Fitting a minibinder to the charged surface of a GNAT acetyltransferase

A surface that mixes charged and nonpolar side chains poses a double problem for a binder. The nonpolar groups offer something to bury, but covering them also strips water from nearby charges, which then need new partners. The target here, a GNAT family acetyltransferase from Eubacteriales, presented such a site: a largely helical face where acidic residues lay among aliphatic, aromatic and basic ones. All the structures and outcomes described below were computed, and none was measured in an experiment.

Target sequence: MNIERNGLTWEIFDSIRRYADMQIYEKTDIIEALKNTLYSVVIYDRKKPVAIGRIVGDGRIAFFIKDVVVHPDYRNKHVGTMVVNELLDYIESCCCENPYIGLMAMPHTEEFYEKFGFIARPTERYGAGMICLNRRKV

Starting sequence of the 84-residue minibinder: MEAVARAFLRALREARGDSASLSMELRINGEPAYLFRVEYSRWLRNALRFYFRDPDGEEYQGLLFREDGEWYAYAAPRRARRRR

Here is the predicted structure of the unmutated complex.
């Protein structure tokens, strides 16, 4: 398996999310989002993209891990570990002392991220994560 | 892969630190790899980051990690670290 740094394209982003049955975005929105992406990773099995991940953030203090997606046929091949380690290694290369690194885990993936030292919130010290969802249009 | 993990852990114990030098030749994807350093992963528990050169002298880094009772590894070109 090969790792490509900063090689996430709109085609790969759209394709792997469709395989994972995730929300679909318009091509132009994906292209704009990727222009504003700090770092990305694509894992290939030969020429096939099988996992992705990306970081949004300021490159120094605050980093948010997004779109960690593994092709369904590869979920038992440890590629998710490769993706997250690569993203964290990138953060280590450019972060300040004591950076703020966060993500929103999909249900039932909390233990996977805890292996890397992520803390599931809320705790006594850290409040809940908060999201605001767009209203659906008819 | 278990024998490699034992050698890495031995080197780290002897160095009594987060990082150890070692000199070891391996095959990665059928190609020679000349290891020169190992360290504990900053992020993943029970994982070891390692560094090697190919025959052309290009530097790489990898992760040796344990999942489901088995050892796995991957490698990529070495990433420079920045100090602040």
């Amino acid at each position: 398996m090969n790792i490509e740094r900063n090689g996430l394209t709109w085609e790969i982003f759209d394709s792997i999310r469709r395989y994972a049955d995730m929300q679909i975005y318009e091509k132009t929105d994906i292209i704009e989002a990727l222009k504003n992406t700090l770092y990305s990773v694509v894992i290939y099995d030969r020429k096939k993209p099988v996992a992705i991940g990306r970081i949004v953030g300021d490159g120094r203090i605050a980093f948010f891990i997004k779109d960690v997606v593994v092709h369904p046929d590869y979920r038992n091949k440890h590629v998710g570990t490769m993706v997250v380690n690569e993203l964290l290694d990138y953060i280590e290369s450019c972060c300040c002392e004591n950076p703020y690194i966060g993500l929103m885990a999909m249900p039932h993936t909390e233990e996977f991220y805890e292996k890397f030292g992520f803390i599931a919130r809320p705790t006594e010290r850290y409040g809940a994560g908060m999201i605001c969802l767009n209203r659906r249009k008819v | 892969m278990e024998a490699v993990a034992r050698a890495f852990l031995r080197a780290l114990r002897e160095a009594r630190g987060d990082s150890a030098s070692l000199s070891m030749e391996l095959r990665i994807n059928g190609e020679p790899a000349y290891l020169f350093r190992v360290e504990y992963s900053r992020w993943l528990r029970n994982a070891l980051r390692f560094y090697f050169r190919d025959p052309d002298g290009e530097e790489y880094q990898g992760l040796l990690f344990r999942e489901d009772g088995e050892w796995y590894a991957y490698a990529a070109p070495r990433r420079a670290r920045r100090r602040r």

The binder faced this site with several strands and adjoining loops, including an arginine-rich tail. Each variant was made from the best design so far and compared with it. All edits refer to binder residues.

The first variant was p.Asp68Asn/p.Tyr72Thr. Asp68, in a loop, only grazed target His78, while Tyr72, on strand 6, lay against that histidine and hydrogen-bonded to it. Predicted affinity was essentially unchanged, and the starting design was retained. Asn68 brushed target Asn76 and His78, and Thr72 kept the contact with His78 without the hydrogen bond. That bond therefore seemed to contribute little.

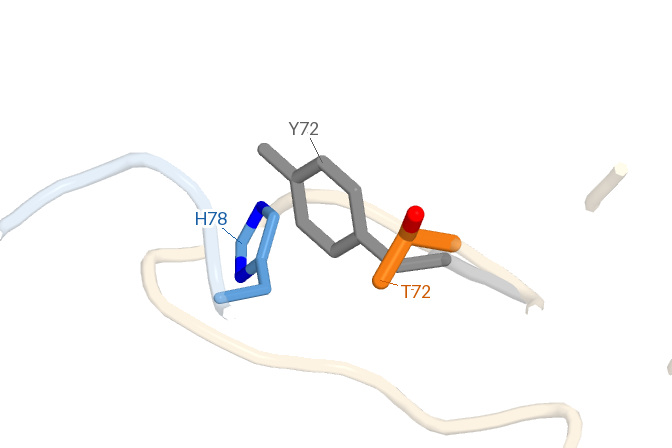
The p.Tyr72Thr edit beside target His78, with the old side chain in gray, the new one in orange and target residues in blue. In every panel, a dashed line is a polar contact in that particular model; a bond that most other predictions lack is treated as absent in the text.

The edit p.Tyr74Arg also fell on strand 6. Tyr74 rested against target Ile3, Met82 and Glu86 and formed hydrogen bonds to Asn85 and Glu86. Predicted affinity decreased sharply, and the edit was dropped. The variant could not be placed reliably on the target. Although arginine might have paired with Glu86, a flexible, charged chain was probably a poor substitute for a ring that covered nonpolar surface while its hydroxyl served polar neighbors.

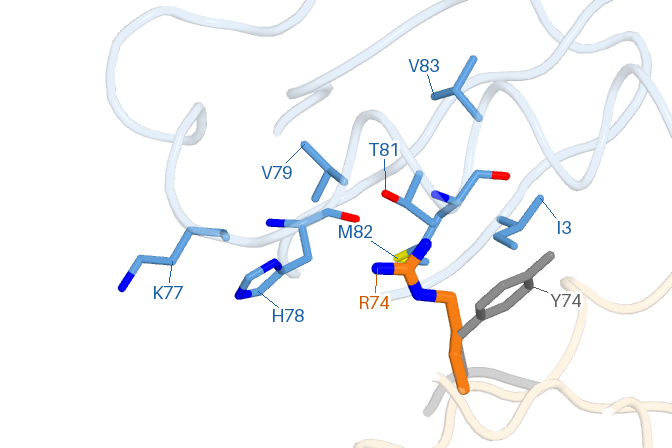
The p.Tyr74Arg variant laid onto the earlier design's pose, near target residues including Ile3, His78, Thr81 and Met82.

Next came p.Arg45Gln, at a loop residue whose backbone hydrogen-bonded to the backbone of target Lys115. The predicted effect was neutral, so the edit was not kept. Gln45 made the same bond. Because the interaction used main-chain atoms, the identity of the side chain presumably mattered little.

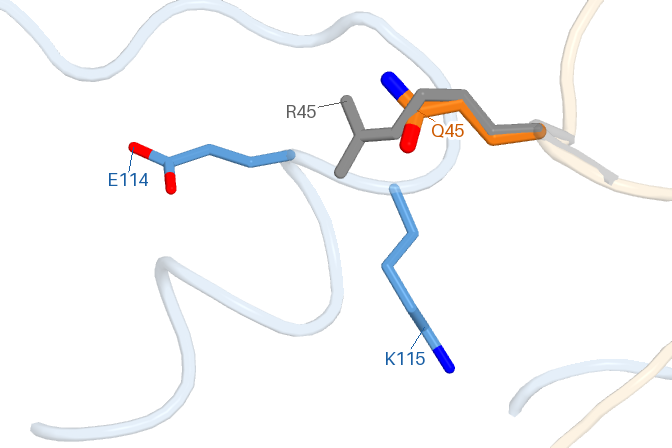
The p.Arg45Gln edit with target Glu114 and Lys115.

In p.Tyr72Gln/p.Arg81His, the tyrosine beside target His78 was replaced together with a tail arginine that formed a salt bridge to target Glu92. Predicted affinity held level, and the best design so far stayed the same. Gln72 preserved both the contact and the hydrogen bond with His78, whereas His81 found no stable partner. The lost bridge may have been dispensable because binder Arg42 and Arg49 also paired with Glu92.

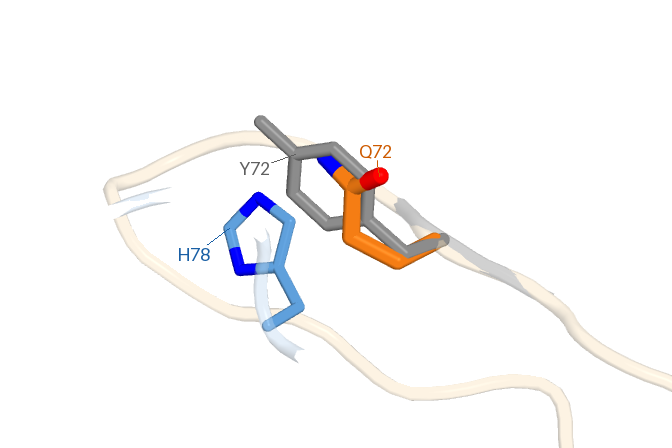
The p.Tyr72Gln edit next to target His78.

The variant p.Ser23Pro/p.Ala80Arg altered two loop positions. Ser23 had no lasting contact with the target, and Ala80 only skimmed target Ser93. The pair had no appreciable predicted effect and was set aside. Pro23 stayed clear of the target and Arg80 remained marginal, as might be expected at peripheral positions. Elsewhere, binder Trp43 lost its hydrogen bond to target Glu92 at no evident cost.

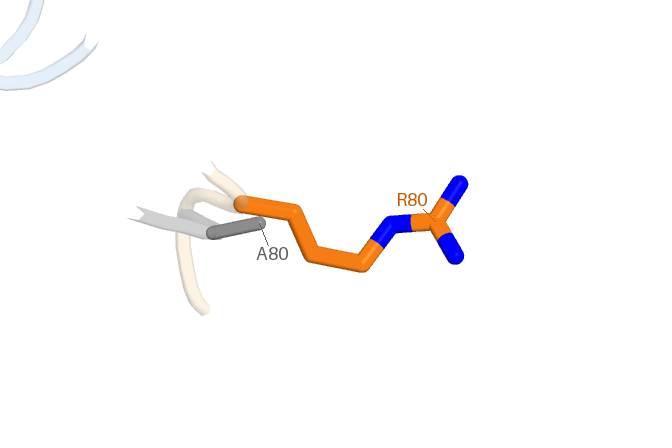
The p.Ala80Arg edit, with no target residue close enough to be drawn.

The edits p.Phe65Leu/p.Arg82Ser combined a strand 5 change with one in the tail. Phe65 sat against target His78 and Thr81, and Arg82 shared a backbone hydrogen bond with target Ser93. The predicted effect was strongly negative, and neither edit was retained. No dependable binding arrangement emerged. Leucine may have failed to replace the broad face of the phenyl ring, or serine may have unsettled the tail, but this variant could not distinguish the two.

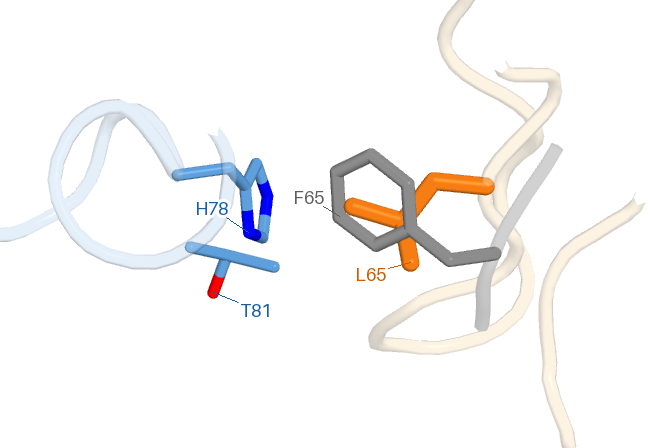
The p.Phe65Leu edit beside target His78 and Thr81.

With p.Tyr74Leu/p.Arg79His, the tyrosine covering target Ile3 and Met82 was changed alongside a tail residue. Arg79 formed a salt bridge to target Glu86, hydrogen-bonded to Tyr39 and lay along Asp89, Tyr90 and Ser93, although it also came close to the like charge of Arg5. A large decrease in predicted affinity followed, and the variant was discarded. Its position on the target was again uncertain. Since leucine lacks both ring and hydroxyl, the result fitted a need for Tyr74, though His79 could have contributed.

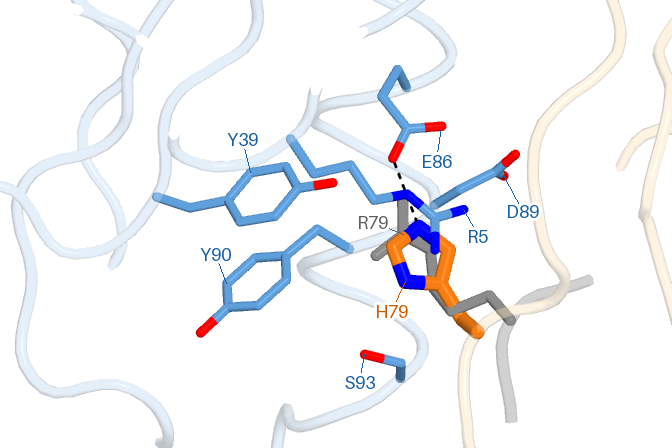
The p.Arg79His edit among target Arg5, Tyr39, Glu86, Asp89, Tyr90 and Ser93.

The next pair was p.Trp43Val/p.Arg49His. Trp43, in a loop, contacted target Leu88, Glu92 and Ile101 and hydrogen-bonded to Glu92. Arg49, on strand 4, formed salt bridges to target Asp89 and Glu92. Predicted affinity decreased, so the starting design remained the best design so far. Val43 reached only Leu88, and His49 made just glancing contact with Asn85 and Asp89. Binder Arg79 gained a bridge to Asp89, while Arg82 lost its backbone bond to Ser93. Reduced nonpolar coverage was a plausible cause, but it could not be separated from the lost charge pairing.

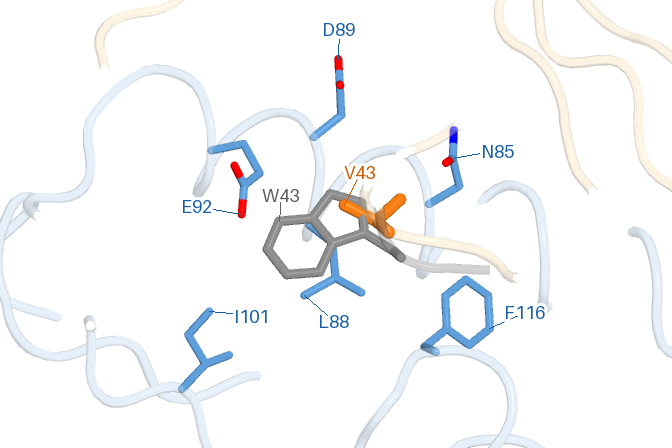
The p.Trp43Val edit with nearby target residues, including Leu88, Glu92, Ile101 and Phe116.

The single edit p.Ala76Val enlarged a strand 6 residue that scarcely reached target Arg5 and Glu86. There was no clear change in predicted affinity, and the edit was not adopted. Val76 settled against target Ile3, Arg5 and Glu86, while the hydrogen bond from binder Trp43 to target Glu92 disappeared. The added contact evidently brought no net benefit in this setting.

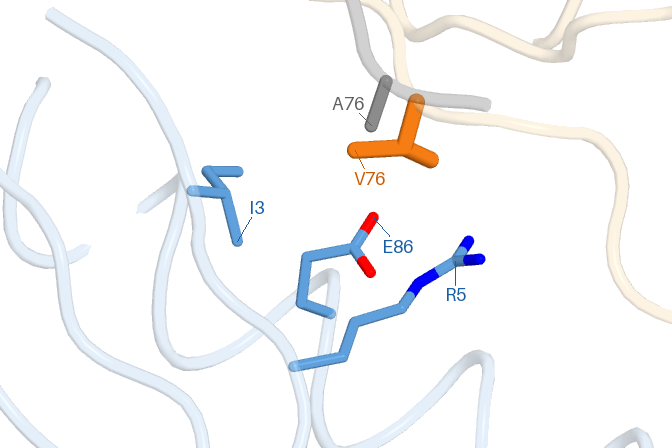
The p.Ala76Val edit in the starting design, with target Ile3, Arg5 and Glu86.

The variant p.Arg49Glu/p.Arg82Leu reversed the charge that paired with target Asp89 and Glu92 and replaced the tail residue whose backbone bonded to target Ser93. Predicted affinity stayed about the same, and the edits were left behind. Glu49 sat near the like charge of Asp89, but binder Arg79 and Arg81 both formed new bridges to that aspartate. Leu82 kept the backbone bond and added contact with target Cys94, while binder Tyr74 lost its hold on target Glu86. The tail may have compensated for the charge reversal, and a positive charge at position 49 did not appear essential.

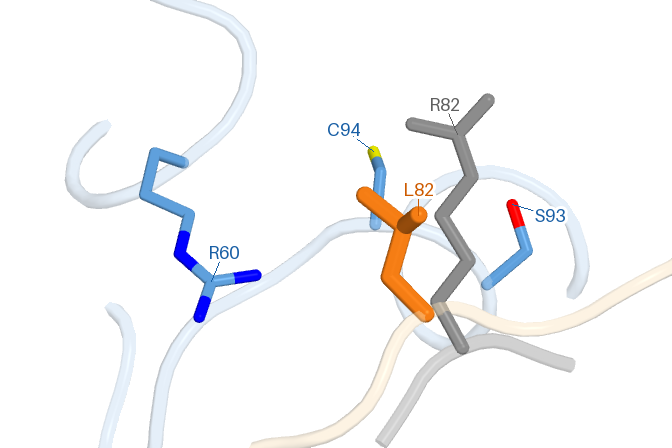
The p.Arg82Leu edit near target Arg60, Ser93 and Cys94.

In p.Arg49Lys/p.Arg79Leu, one edit replaced the arginine bridging target Asp89 and Glu92. The other replaced the arginine that paired with target Glu86 and bonded to Tyr39 while lying close to Arg5. The predicted effect was positive, and this became the best design so far. Lys49 kept both salt bridges, and Leu79 rested against Arg5 and Asp89, although binder Trp43 lost touch with Glu92. Relief from repulsion by Arg5 may have outweighed the polar bonds given up at position 79, but neither edit was tested alone.

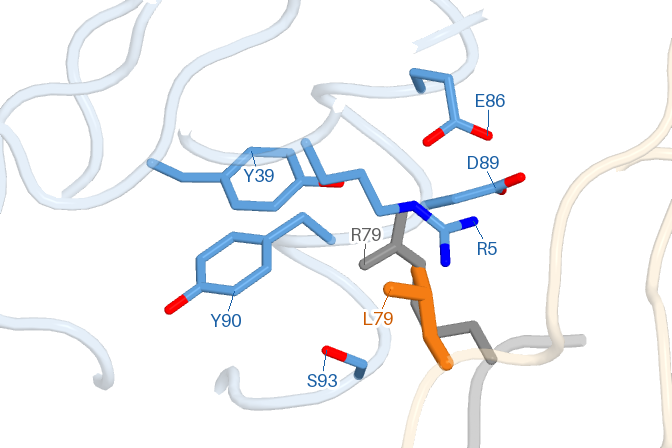
The p.Arg79Leu edit amid target Arg5, Tyr39, Glu86, Asp89, Tyr90 and Ser93.

On this new background, p.Arg83Lys changed a tail residue with no persistent target contact. Predicted affinity hardly moved, and the edit was not carried forward. The backbone of Lys83 hydrogen-bonded to target Arg60, and binder Arg81 regained a bridge to target Glu92. Such exposed contacts on a presumably mobile tail may have been worth little.

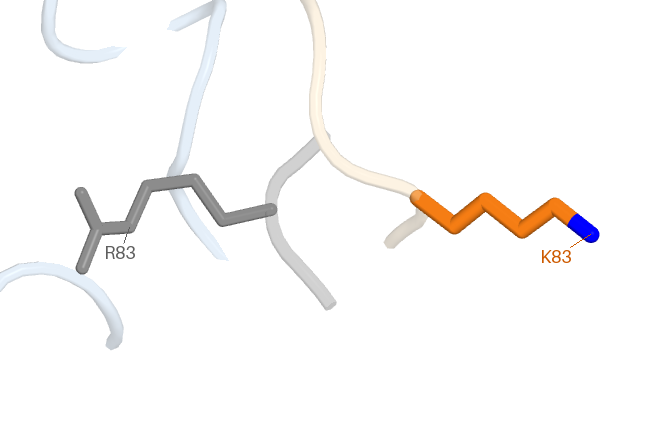
The p.Arg83Lys edit, with the old binder laid onto the new pose and no target residue near enough to be drawn.

The edit p.Ala76Val was then made in the design carrying Lys49 and Leu79, where Ala76 still only brushed target Arg5 and Glu86. Predicted affinity increased, and the variant became the best design so far. Val76 again met target Ile3, Arg5 and Glu86. Binder Leu79 gained contact with Ser93 and Trp43 returned to Glu92, while Lys49 lost its bridge to that glutamate. The valine's own contacts did not explain why the outcome differed this time. Possibly it worked better with a nearby leucine, the two together covering the nonpolar stem of Arg5.

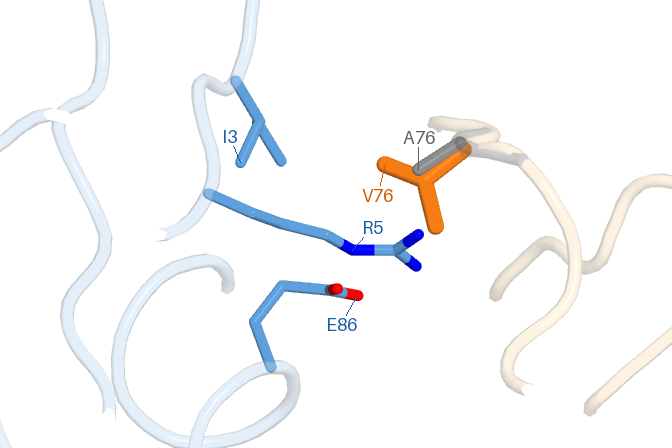
The p.Ala76Val edit in the design carrying Lys49 and Leu79, with target Ile3, Arg5 and Glu86.

The variant p.Trp43Tyr/p.Tyr72Ala changed two aromatic residues. Trp43 now lay against target Leu88 and Glu92, and Tyr72 still contacted and hydrogen-bonded to target His78. The prediction was for an increase in affinity, and both edits entered the best design so far. Tyr43 touched Leu88 and Phe116 and hydrogen-bonded to Glu92. Ala72 stayed against His78, which gained a hydrogen bond from binder Glu70. Binder Arg84 also reached target Cys96, while Glu67 lost packing against Thr81. Tyrosine may have suited the boundary between nonpolar and acidic surface, and alanine may have made room for Glu70, but their shares could not be assigned.

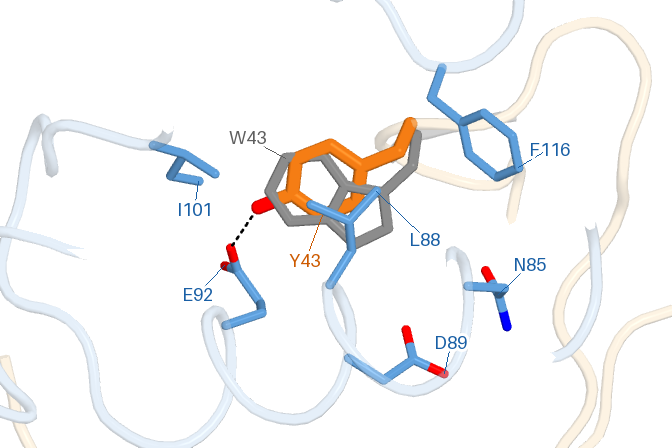
The p.Trp43Tyr edit with surrounding target residues, including Leu88, Glu92, Ile101 and Phe116.

In p.Leu44Ile/p.Glu70Phe, the loop leucine lying against target Lys115 and Phe116 was replaced along with the strand 6 glutamate bonded to target His78. Predicted affinity decreased steeply, and the pair was rejected. Ile44 retained only Phe116, and Phe70 made no lasting contact. The backbone bond between binder Arg45 and target Lys115 vanished, as did the contact of binder Arg84 with target Cys96. Isoleucine branches closer to the backbone and may have displaced the loop, although losing the His78 bond could also have mattered.

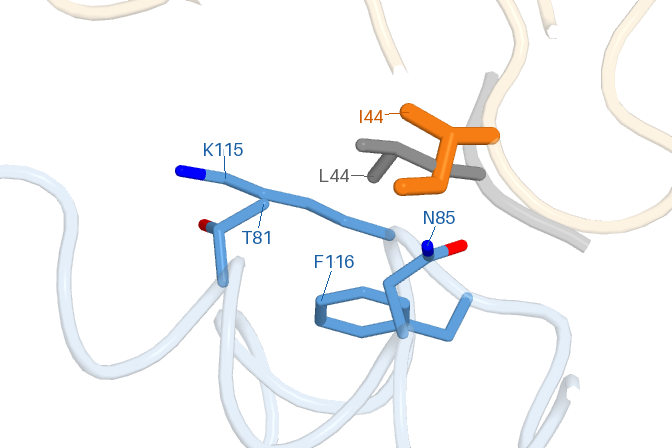
The p.Leu44Ile edit near target Thr81, Asn85, Lys115 and Phe116.

The edit p.Pro77Ser replaced a strand 6 proline whose backbone hydrogen-bonded to target Arg5. Its predicted effect was strongly negative, and the proline was kept. No trustworthy model of the complex was obtained. Serine has the same backbone carbonyl, so the likely loss was the rigidity of the proline ring, which may have oriented that carbonyl and the tail beyond it.

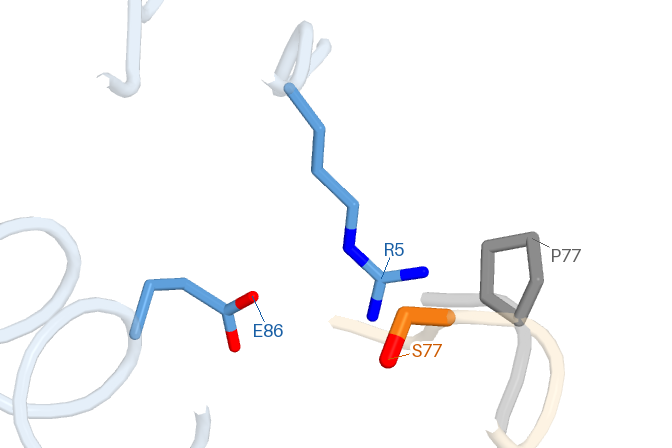
The p.Pro77Ser variant laid onto the earlier design's pose, with target Arg5 and Glu86.

The best design overall carried p.Trp43Tyr/p.Arg49Lys/p.Tyr72Ala/p.Ala76Val/p.Arg79Leu. Its predicted affinity was far higher than that of the starting design, and its interface was modelled with confidence.

Final sequence: MEAVARAFLRALREARGDSASLSMELRINGEPAYLFRVEYSRYLRNALKFYFRDPDGEEYQGLLFREDGEWAAYAVPRLARRRR

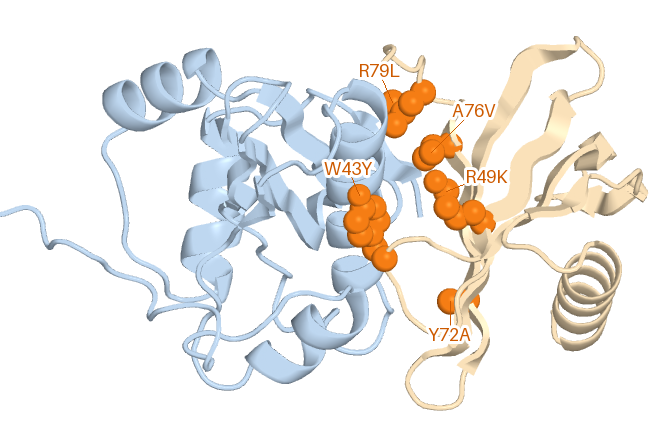
The whole final complex, with the target in pale blue, the binder in pale orange and the side chains that differ from the start as orange spheres.

For this target, the predictions favored aromatic and aliphatic side chains over the nonpolar patches, with polar groups reaching the neighboring charges. The clearest preferences were for binder Tyr74, spanning target Ile3, Met82, Asn85 and Glu86, and for a rigid Pro77 beside target Arg5. Val76 helped near Arg5 once Lys49 and Leu79 were present. Evidence from paired edits also favored a hydrogen-bonding aromatic residue at position 43 by target Leu88 and Glu92, Leu44 against Lys115 and Phe116, and Phe65 and Glu70 by His78. Binder Arg42 and Lys49 supplied partners for the acidic helix, though the charge at 49 was negotiable, and positions 45, 72 and 83 tolerated the substitutions tried. The predictions argued against replacing Tyr74 or Pro77 and, less certainly, against shrinking position 43 to valine or 65 to leucine, putting isoleucine at 44, or holding a positive charge at 79 next to target Arg5.